Mutating a minibinder against a Desulfovibrio universal stress protein

A histidine, able to give or accept a hydrogen bond, stands on a helix beside a stretch of hydrophobic side chains. This is the site on our target, a universal stress protein from Desulfovibrio, and the binder is a 66-residue miniprotein. All structures and binding changes here are computed, and none has been observed in an experiment.

Target sequence: MTFDDILVPVDGSEASLAAARHARALAEAFGGRVTLVHVVPNAAYLVGDAIIVPPLLLNELDENGKVVMEKARAVFQGFSGELAEETLHGDPGAAVSALAKERGCTLVIMGRRGLGGLAGLLLGSVSNYVLHNTACPTLIVKETGFAGV

Starting binder: DDEEEYENEWNFDAAEAISFFKENKRKGTSKSPEEIVDEYIAEYVDEEVSEAAREFLIAMAERILA

Co-folded model of the target and the binder:
């Protein structure tokens, strides 16, 4: 068992930042590379009865993605290990699953829910998709994580 | 939504597990890593732990206790 590549999908939610903190803790204890992954959703994905939207909305989604990655990177301030960042476009679950498979990752760490998710024990749609579509071990992190004790 | 259990789904707090294993090392224990992991699971994990997740926890404990 190795910790050569830990993938951390991030979307700006507290659950995704808790996942990033878990990845940092593992990498500090055992070594390994952490890769932060943000998926910029397609405009049609964001709108229920979707119609193709103006380019200004696409720019806003890209700019928000930079803010999301900035917040996640801040979790690693002072981290001495290897940290990488990937920004992808598309459906979040599919993009994460494809990256995990392409990289032959050793671990995915993600929050139970993303932005706007339901409270409680149920998996969000992104985490459920990842679990169904990759064999890579996937650690599901509660929003409060270790600090919520 | 389906509440299926996935073999690749792991539901433990890695930082909490690391702290528990380090404390056992500091105290000096005659327990095996397997015994320590089973104590951790019984005390701290509310959900079922797959065999793969348990083996991962054992590998973590082995490395910390070594």
């Amino acid at each position: 068992m190795t910790f050569d590549d830990i993938l951390v999908p991030v979307d700006g939610s507290e659950a995704s930042l808790a996942a990033a903190r878990h990845a940092r803790a593992l990498a500090e204890a055992f070594g390994g590379r952490v890769t932060l992954v943000h998926v910029v959703p397609n405009a049609a994905y964001l709108v229920g009865d979707a119609i193709i939207v103006p380019p200004l909305l696409l720019n806003e989604l890209d700019e928000n993605g930079k803010v999301v990655m900035e917040k996640a990177r801040a979790v690693f301030q002072g981290f001495s290990g290897e940290l990488a960042e990937e920004t992808l476009h598309g459906d979040p679950g599919a993009a994460v699953s494809a990256l995990a498979k392409e990289r032959g990752c050793t671990l995915v760490i993600m929050g139970r829910r993303g932005l706007g998710g339901l409270a409680g024990l149920l998996l969000g749609s992104v985490s459920n998709y990842v679990l169904h579509n990759t064999a890579c071990p996937t650690l599901i992190v509660k929003e409060t994580g270790f600090a919520g004790v | 939504d389906d509440e299926e259990e996935y073999e690749n789904e792991w539901n433990f707090d890695a930082a909490e597990a690391i702290s528990f294993f380090k404390e056992n090392k500091r105290k000096g224990t005659s327990k095996s890593p397997e015994e320590i992991v089973d104590e951790y699971i019984a005390e701290y994990v509310d959900e079922e732990v797959s065999e793969a997740a348990r083996e991962f926890l054992i590998a973590m404990a082995e490395r910390i206790l070594a």

At the start, the binder's Asn8 and Trp10 pair backbone to backbone with the target strand running through Thr138 and Ile140. Binder helices cover the target's His22, Leu26, Phe30 and Phe3. Each candidate mutates the best binder so far, called the reference, and is compared with it.

Candidate 1. We change glutamate 9 to aspartate, in a binder loop where the glutamate rests against the target's Leu131 and Ile140. Predicted binding after this mutation is about the same, so the reference stays. The binder shifts, and Asp9 forms a salt bridge with the target's Arg112, which may offset the lost packing.

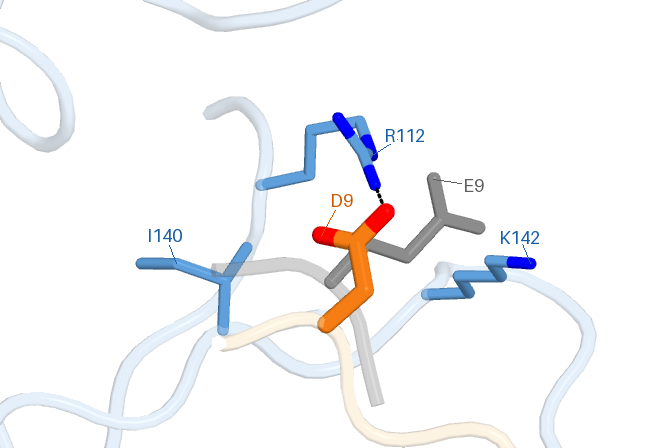
Glutamate 9 to aspartate near target Arg112, Ile140 and Lys142, with the old binder laid onto the new pose; old side chains are gray, new ones orange and target residues blue. These views use one predicted model apiece and draw its polar contacts as dashes; the text goes by what most predictions agree on, which may be fewer bonds.

Candidate 2. Two loop mutations come together: glutamate 9 to alanine and phenylalanine 12 to leucine. The glutamate touches the target's Leu131 and Ile140, and the phenylalanine its Leu139. Introduced into this binder, the pair is a predicted setback and is dropped. No reliable placement on the target emerges. Both side chains shrink, but neither can be blamed individually.

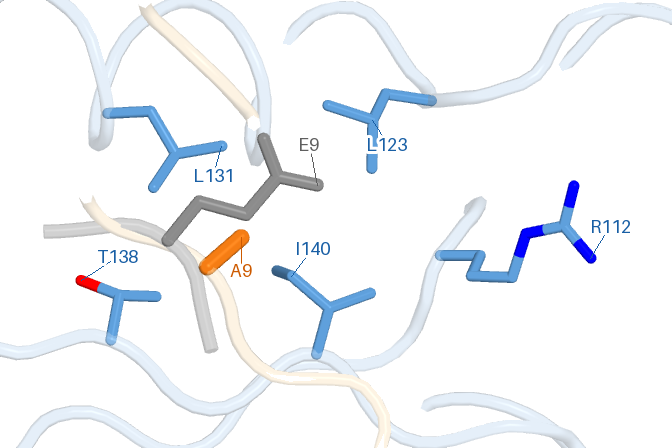
Glutamate 9 to alanine, with target Arg112, Leu131 and Ile140.

Candidate 3. Arginine 63 to glutamine alters the binder's fourth helix, where the arginine lies against the target's Phe30 and hydrogen-bonds to its backbone. When this mutation enters the reference, computed binding holds steady, and we keep arginine. In a shifted pose, Gln63 lacks that bond but touches both Phe3 and Phe30 of the target, apparently an even trade.

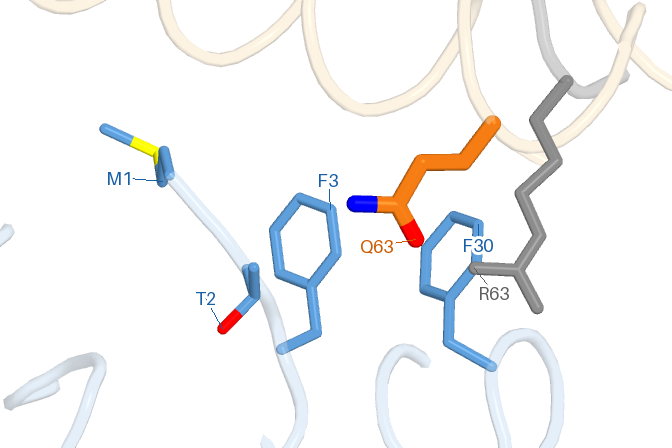
Arginine 63 to glutamine, with target Phe3 and Phe30.

Candidate 4. Alanine 14 to threonine falls in the binder's second helix. The alanine touches the target's Leu26, and its backbone hydrogen-bonds to His22. The predicted direction for binding is upward, and this becomes the reference. Thr14 hydrogen-bonds to His22 and packs against His22, Ala25 and Leu26. Its hydroxyl and methyl groups probably suit this half-polar, half-hydrophobic spot. The pose also shifts, bringing binder Glu47 into a salt bridge with target Lys142.

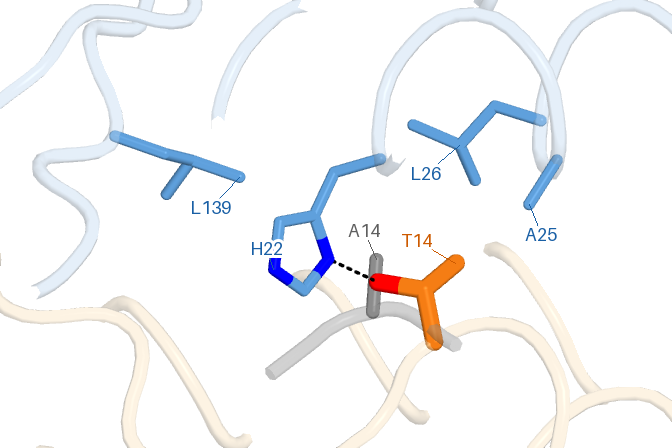
Alanine 14 to threonine, with target His22, Ala25 and Leu26.

Candidate 5. We combine threonine 14 to arginine with glutamate 47 to aspartate. The threonine sits against the target's His22, Ala25 and Leu26, while the loop glutamate pairs with its Lys142. The variant shows far poorer predicted binding and is discarded. The model cannot place it with confidence. Arginine may be too long for its spot, or aspartate too short, and this pair cannot separate the two.

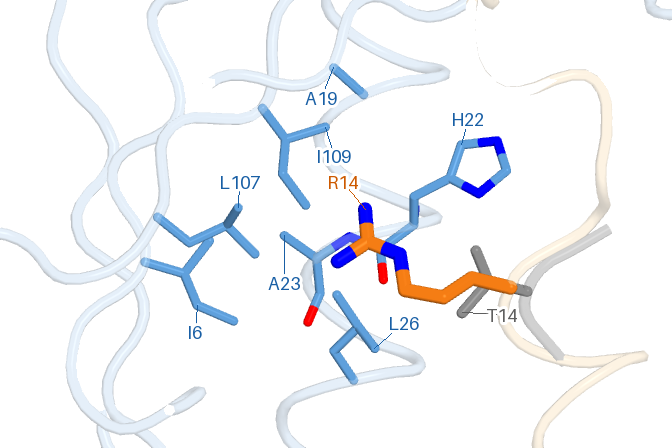
Threonine 14 to arginine, laid onto the earlier pose, near target His22 and Leu26.

Candidate 6. Tyrosine 44 to histidine changes a residue in the binder's third helix that has no lasting target contact. Modelled binding afterwards is essentially the same, and the reference stands. The histidine also stays clear of the target, which likely explains the indifference.

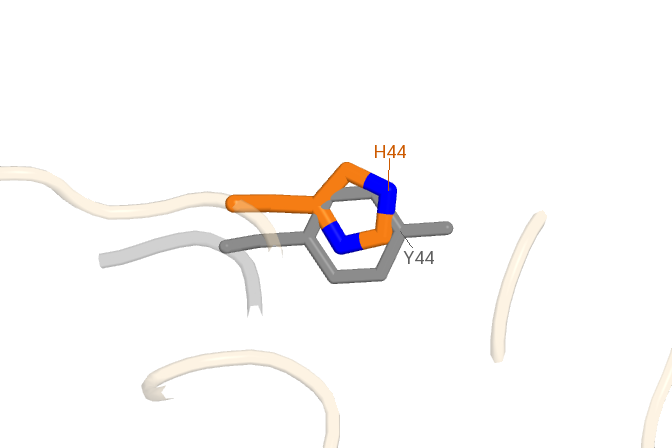
Tyrosine 44 to histidine, with no target residue close enough to draw.

Candidate 7. Asparagine 8 to serine affects the binder's first helix. The asparagine packs on the target's Leu131, hydrogen-bonds to the Thr138 backbone, and pairs its own backbone with Ile140. In this binder, the mutation is a predicted setback, so asparagine stays. Ser8 keeps only the Ile140 pairing, and seems too small to offer the strand any packing.

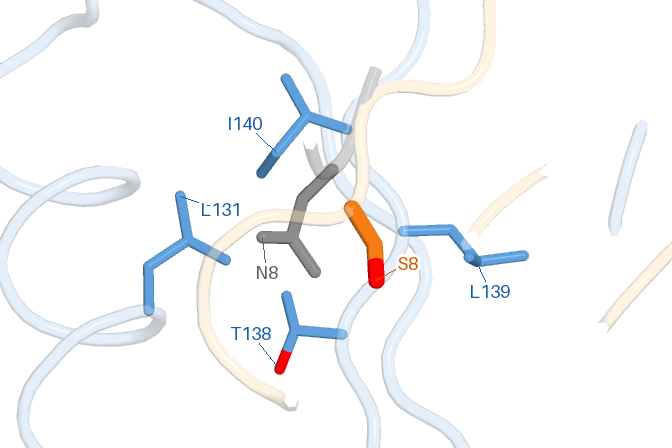
Asparagine 8 to serine, with target Leu131, Thr138 and Ile140.

Candidate 8. We change phenylalanine 56 to methionine in the fourth helix, where the ring lies among the target's Met1, Phe3, Leu26, Leu107 and Leu139. With this mutation in the reference, expected binding holds steady, and it is not adopted. Met56 reaches the same residues, suggesting that a long, flexible hydrophobic chain can stand in for the ring.

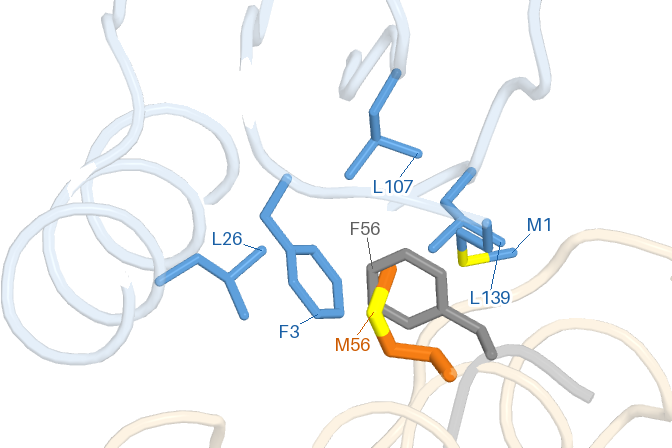
Phenylalanine 56 to methionine, with target Met1, Phe3, Leu26, Leu107 and Leu139.

Candidate 9. Asparagine 11 to proline replaces a binder loop residue that only grazes the target's Phe146. Predicted binding moves sharply upward, giving a new reference. Pro11 has no persistent target contact, though binder Glu4 gains a hydrogen bond to target His132. Contacts hardly explain so large a gain. Proline restricts the backbone, so it may hold the loop in a shape that fits the target strand.

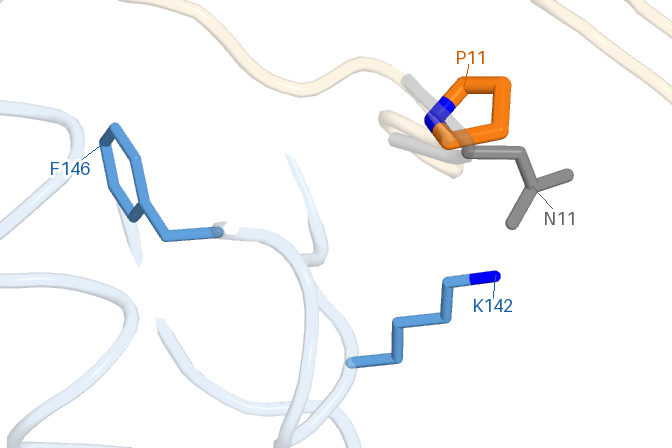
Asparagine 11 to proline, with target Lys142 and Phe146.

Candidate 10. Phenylalanine 56 to valine removes a ring that now touches the target's Thr2, Phe3, Leu107 and Leu139. This variant shows much poorer computed binding and is set aside. Val56 still meets the target's Met1, Phe3 and Leu139, but a short, branched side chain probably leaves the hydrophobic patch underfilled. Valine is also less at home in a helix.

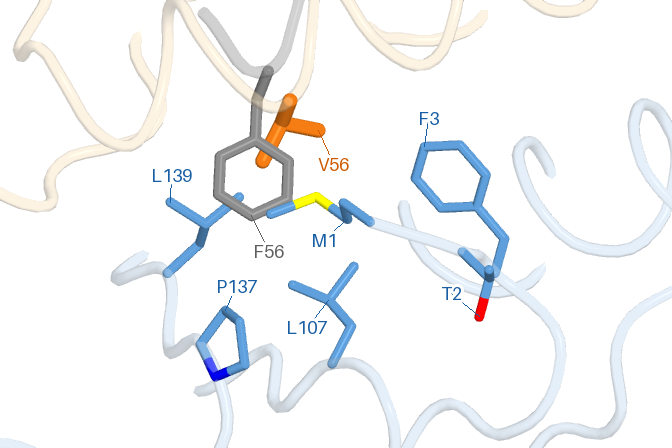
Phenylalanine 56 to valine, with target Met1, Phe3, Leu107 and Leu139.

Candidate 11. Next is asparagine 8 to threonine, where the asparagine still contacts the target's Leu131, Thr138 and Ile140. Binding after the mutation is predicted to be about the same, and the reference is unchanged. Thr8 pairs its backbone with both Thr138 and Ile140 and packs on the target's Leu139. Its extra methyl group and liking for extended backbones may supply what serine lacks.

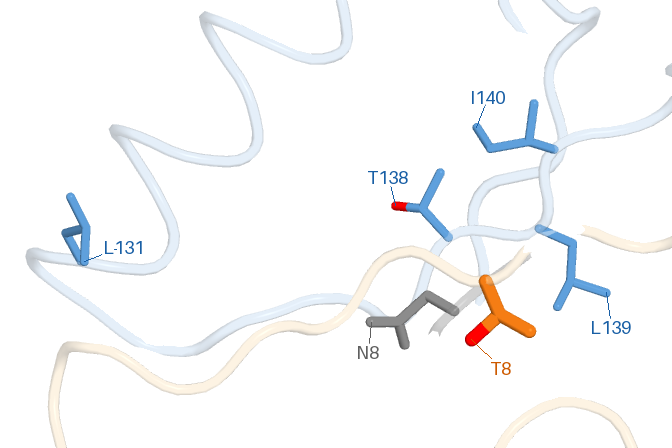
Asparagine 8 to threonine, with target Leu131, Thr138, Leu139 and Ile140.

Candidate 12. Tryptophan 10 to isoleucine shrinks a binder loop residue that packs on the target's His22, Leu139 and Val141 and pairs backbones with Ile140. Introduced here, it is a neutral change for predicted binding and is not carried forward. Ile10 keeps all these contacts, so the large ring appears dispensable.

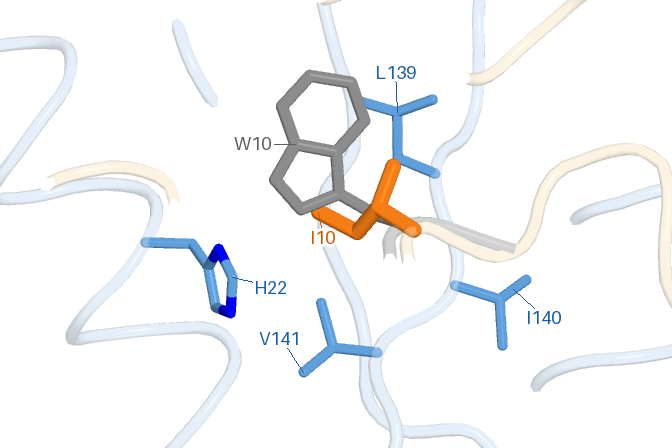
Tryptophan 10 to isoleucine, with target His22, Leu139, Ile140 and Val141.

Candidate 13. Aspartate 2 to threonine removes a charge from the binder's N-terminal tail, which here has no stable hold on the target. When it is introduced, modelled binding holds steady, and aspartate remains. The threonine finds no regular partner either.

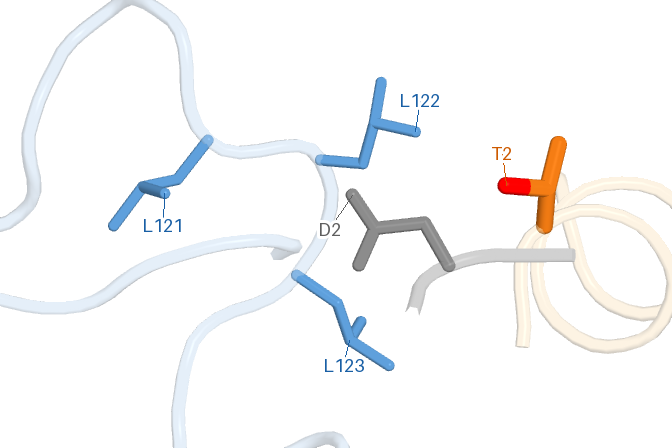
Aspartate 2 to threonine, with target Leu121, Leu122 and Leu123.

Candidate 14. Methionine 60 to tryptophan enlarges a fourth-helix residue lying against the target's Phe3, Leu26 and Phe30. The computed direction for binding is steeply downward, so we keep methionine. Trp60 touches the same residues, but binder Ile18 loses target Ala25 and binder Arg63 loses target Met1. The rigid ring probably crowds a space that methionine fits.

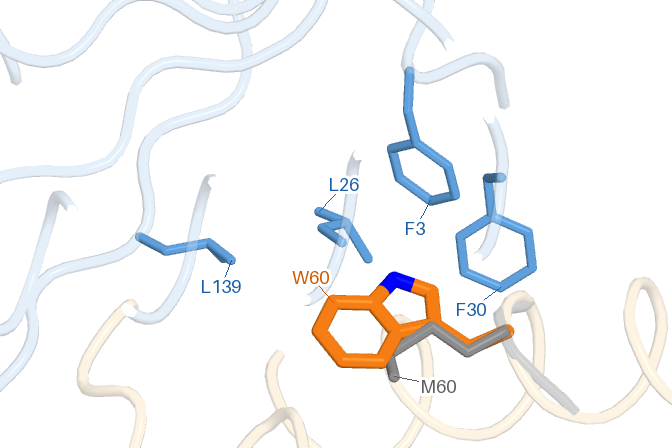
Methionine 60 to tryptophan, with target Phe3, Leu26 and Phe30.

Candidate 15. We try threonine 14 to histidine, where the threonine hydrogen-bonds to the target's His22 and touches Ala25 and Leu26. The variant shows far poorer predicted binding and is dropped. No dependable pose results. Histidine can form hydrogen bonds, but its ring is likely too bulky this close to the target helix.

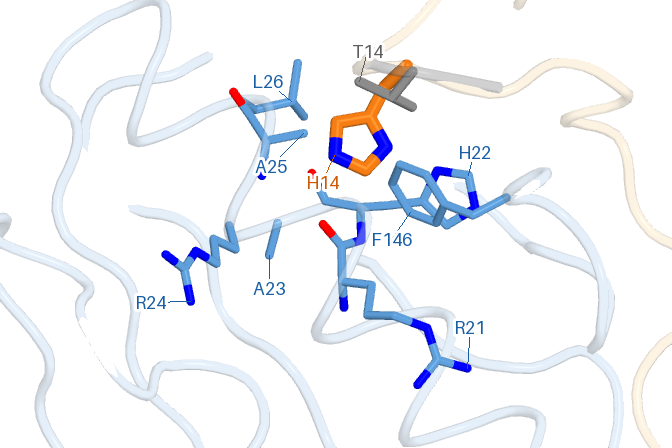
Threonine 14 to histidine, laid onto the earlier pose, near target His22, Ala25 and Leu26.

Candidate 16. This pairs tryptophan 10 to isoleucine with phenylalanine 56 to tyrosine. The tryptophan contacts the target's His22 and Leu139 through Val141, and the phenylalanine its Thr2, Phe3, Leu107 and Leu139. Predicted binding after both mutations is stronger, and the pair enters the reference. In a shifted pose, Ile10 leaves His22 but holds the strand, while Tyr56 covers the target's Met1, Phe3, Leu26 and Leu139. Isoleucine alone is neutral, so the gain may come from tyrosine or from the combination; tyrosine is never tested alone.

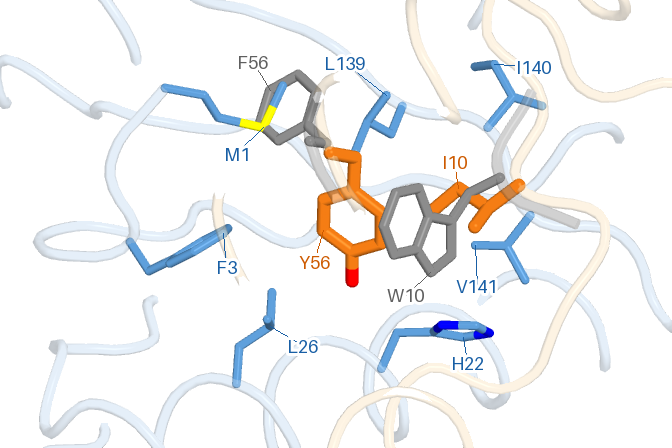
Tryptophan 10 to isoleucine and phenylalanine 56 to tyrosine, with target Phe3, Leu26, Leu139 and Val141.

Candidate 17. Aspartate 13 to isoleucine changes the loop residue just before the binder's second helix, which only brushes the target's His22. In this binder, it is a large predicted setback and is not kept. The model finds no trustworthy pose, which so light a contact does not explain. Aspartate often caps the start of a helix, and isoleucine may remove that support.

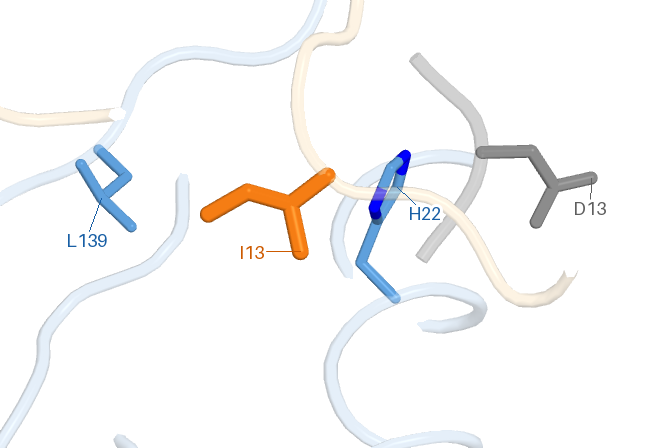
Aspartate 13 to isoleucine, laid onto the earlier pose, near target His22 and Leu139.

Candidate 18. Aspartate 2 to asparagine swaps an acid for an amide in the binder's tail, still without a steady target partner. With it in the reference, expected binding holds level, and nothing is carried forward. Asn2 is equally unattached, suggesting that this charge matters little.

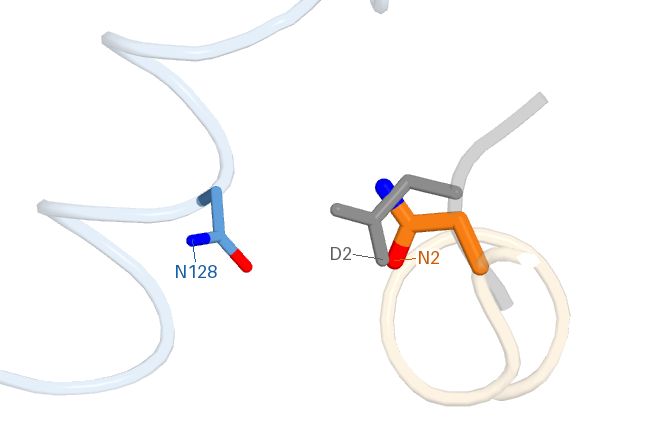
Aspartate 2 to asparagine, with target Asn128.

Candidate 19. Threonine 14 to valine replaces a hydroxyl with a methyl, where the threonine bonds to the target's His22 and packs on His22, Ala25 and Leu26. Predicted binding turns sharply downward, and threonine stays. Val14 still touches His22 and Leu26 but makes no hydrogen bond, and binder Tyr56 bonds to His22 instead. Since the shapes are so similar, the hydroxyl is probably what matters.

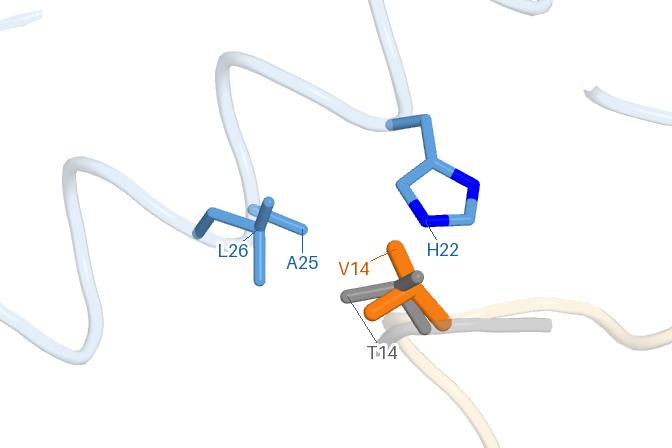
Threonine 14 to valine, with target His22, Ala25 and Leu26.

The best design is candidate 16, with a confidently modelled interface and far better predicted binding than the start. It carries tryptophan 10 to isoleucine, asparagine 11 to proline, alanine 14 to threonine and phenylalanine 56 to tyrosine.

Final binder: DDEEEYENEIPFDTAEAISFFKENKRKGTSKSPEEIVDEYIAEYVDEEVSEAAREYLIAMAERILA

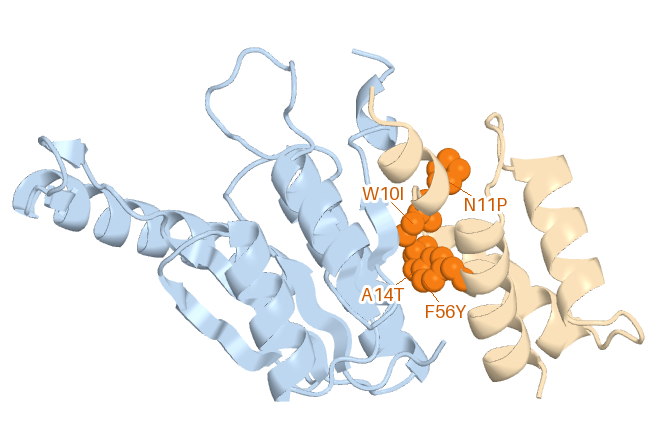
The final complex, with the target pale blue, the binder pale orange and the changed side chains as orange spheres.

Against this target, the predictions favor a small hydrogen-bonding side chain facing His22. Threonine does best at binder position 14, while histidine and valine fare badly. Over the target's Phe3, Leu26, Phe30 and Leu139, they favor hydrophobic groups of matching size: an aromatic ring or methionine at binder position 56 rather than valine, and methionine at 60 rather than tryptophan. Binder Ile18 and Ile64 extend this cover in the model but are not tested.

Along the target strand, the predictions favor backbone pairing with Ile140, supported by asparagine or threonine at binder position 8 and a hydrophobic residue at 10. Proline at 11 and aspartate at 13 are preferred, perhaps for shaping the binder itself. At the rim, binder glutamates meet the target's Arg112, His132 and Lys142, though their individual worth is unproven, and binder positions 2, 44 and 63 tolerate the changes tried. The modelled interface argues against serine at 8, isoleucine at 13, and bulk or a purely hydrophobic side chain in place of Thr14.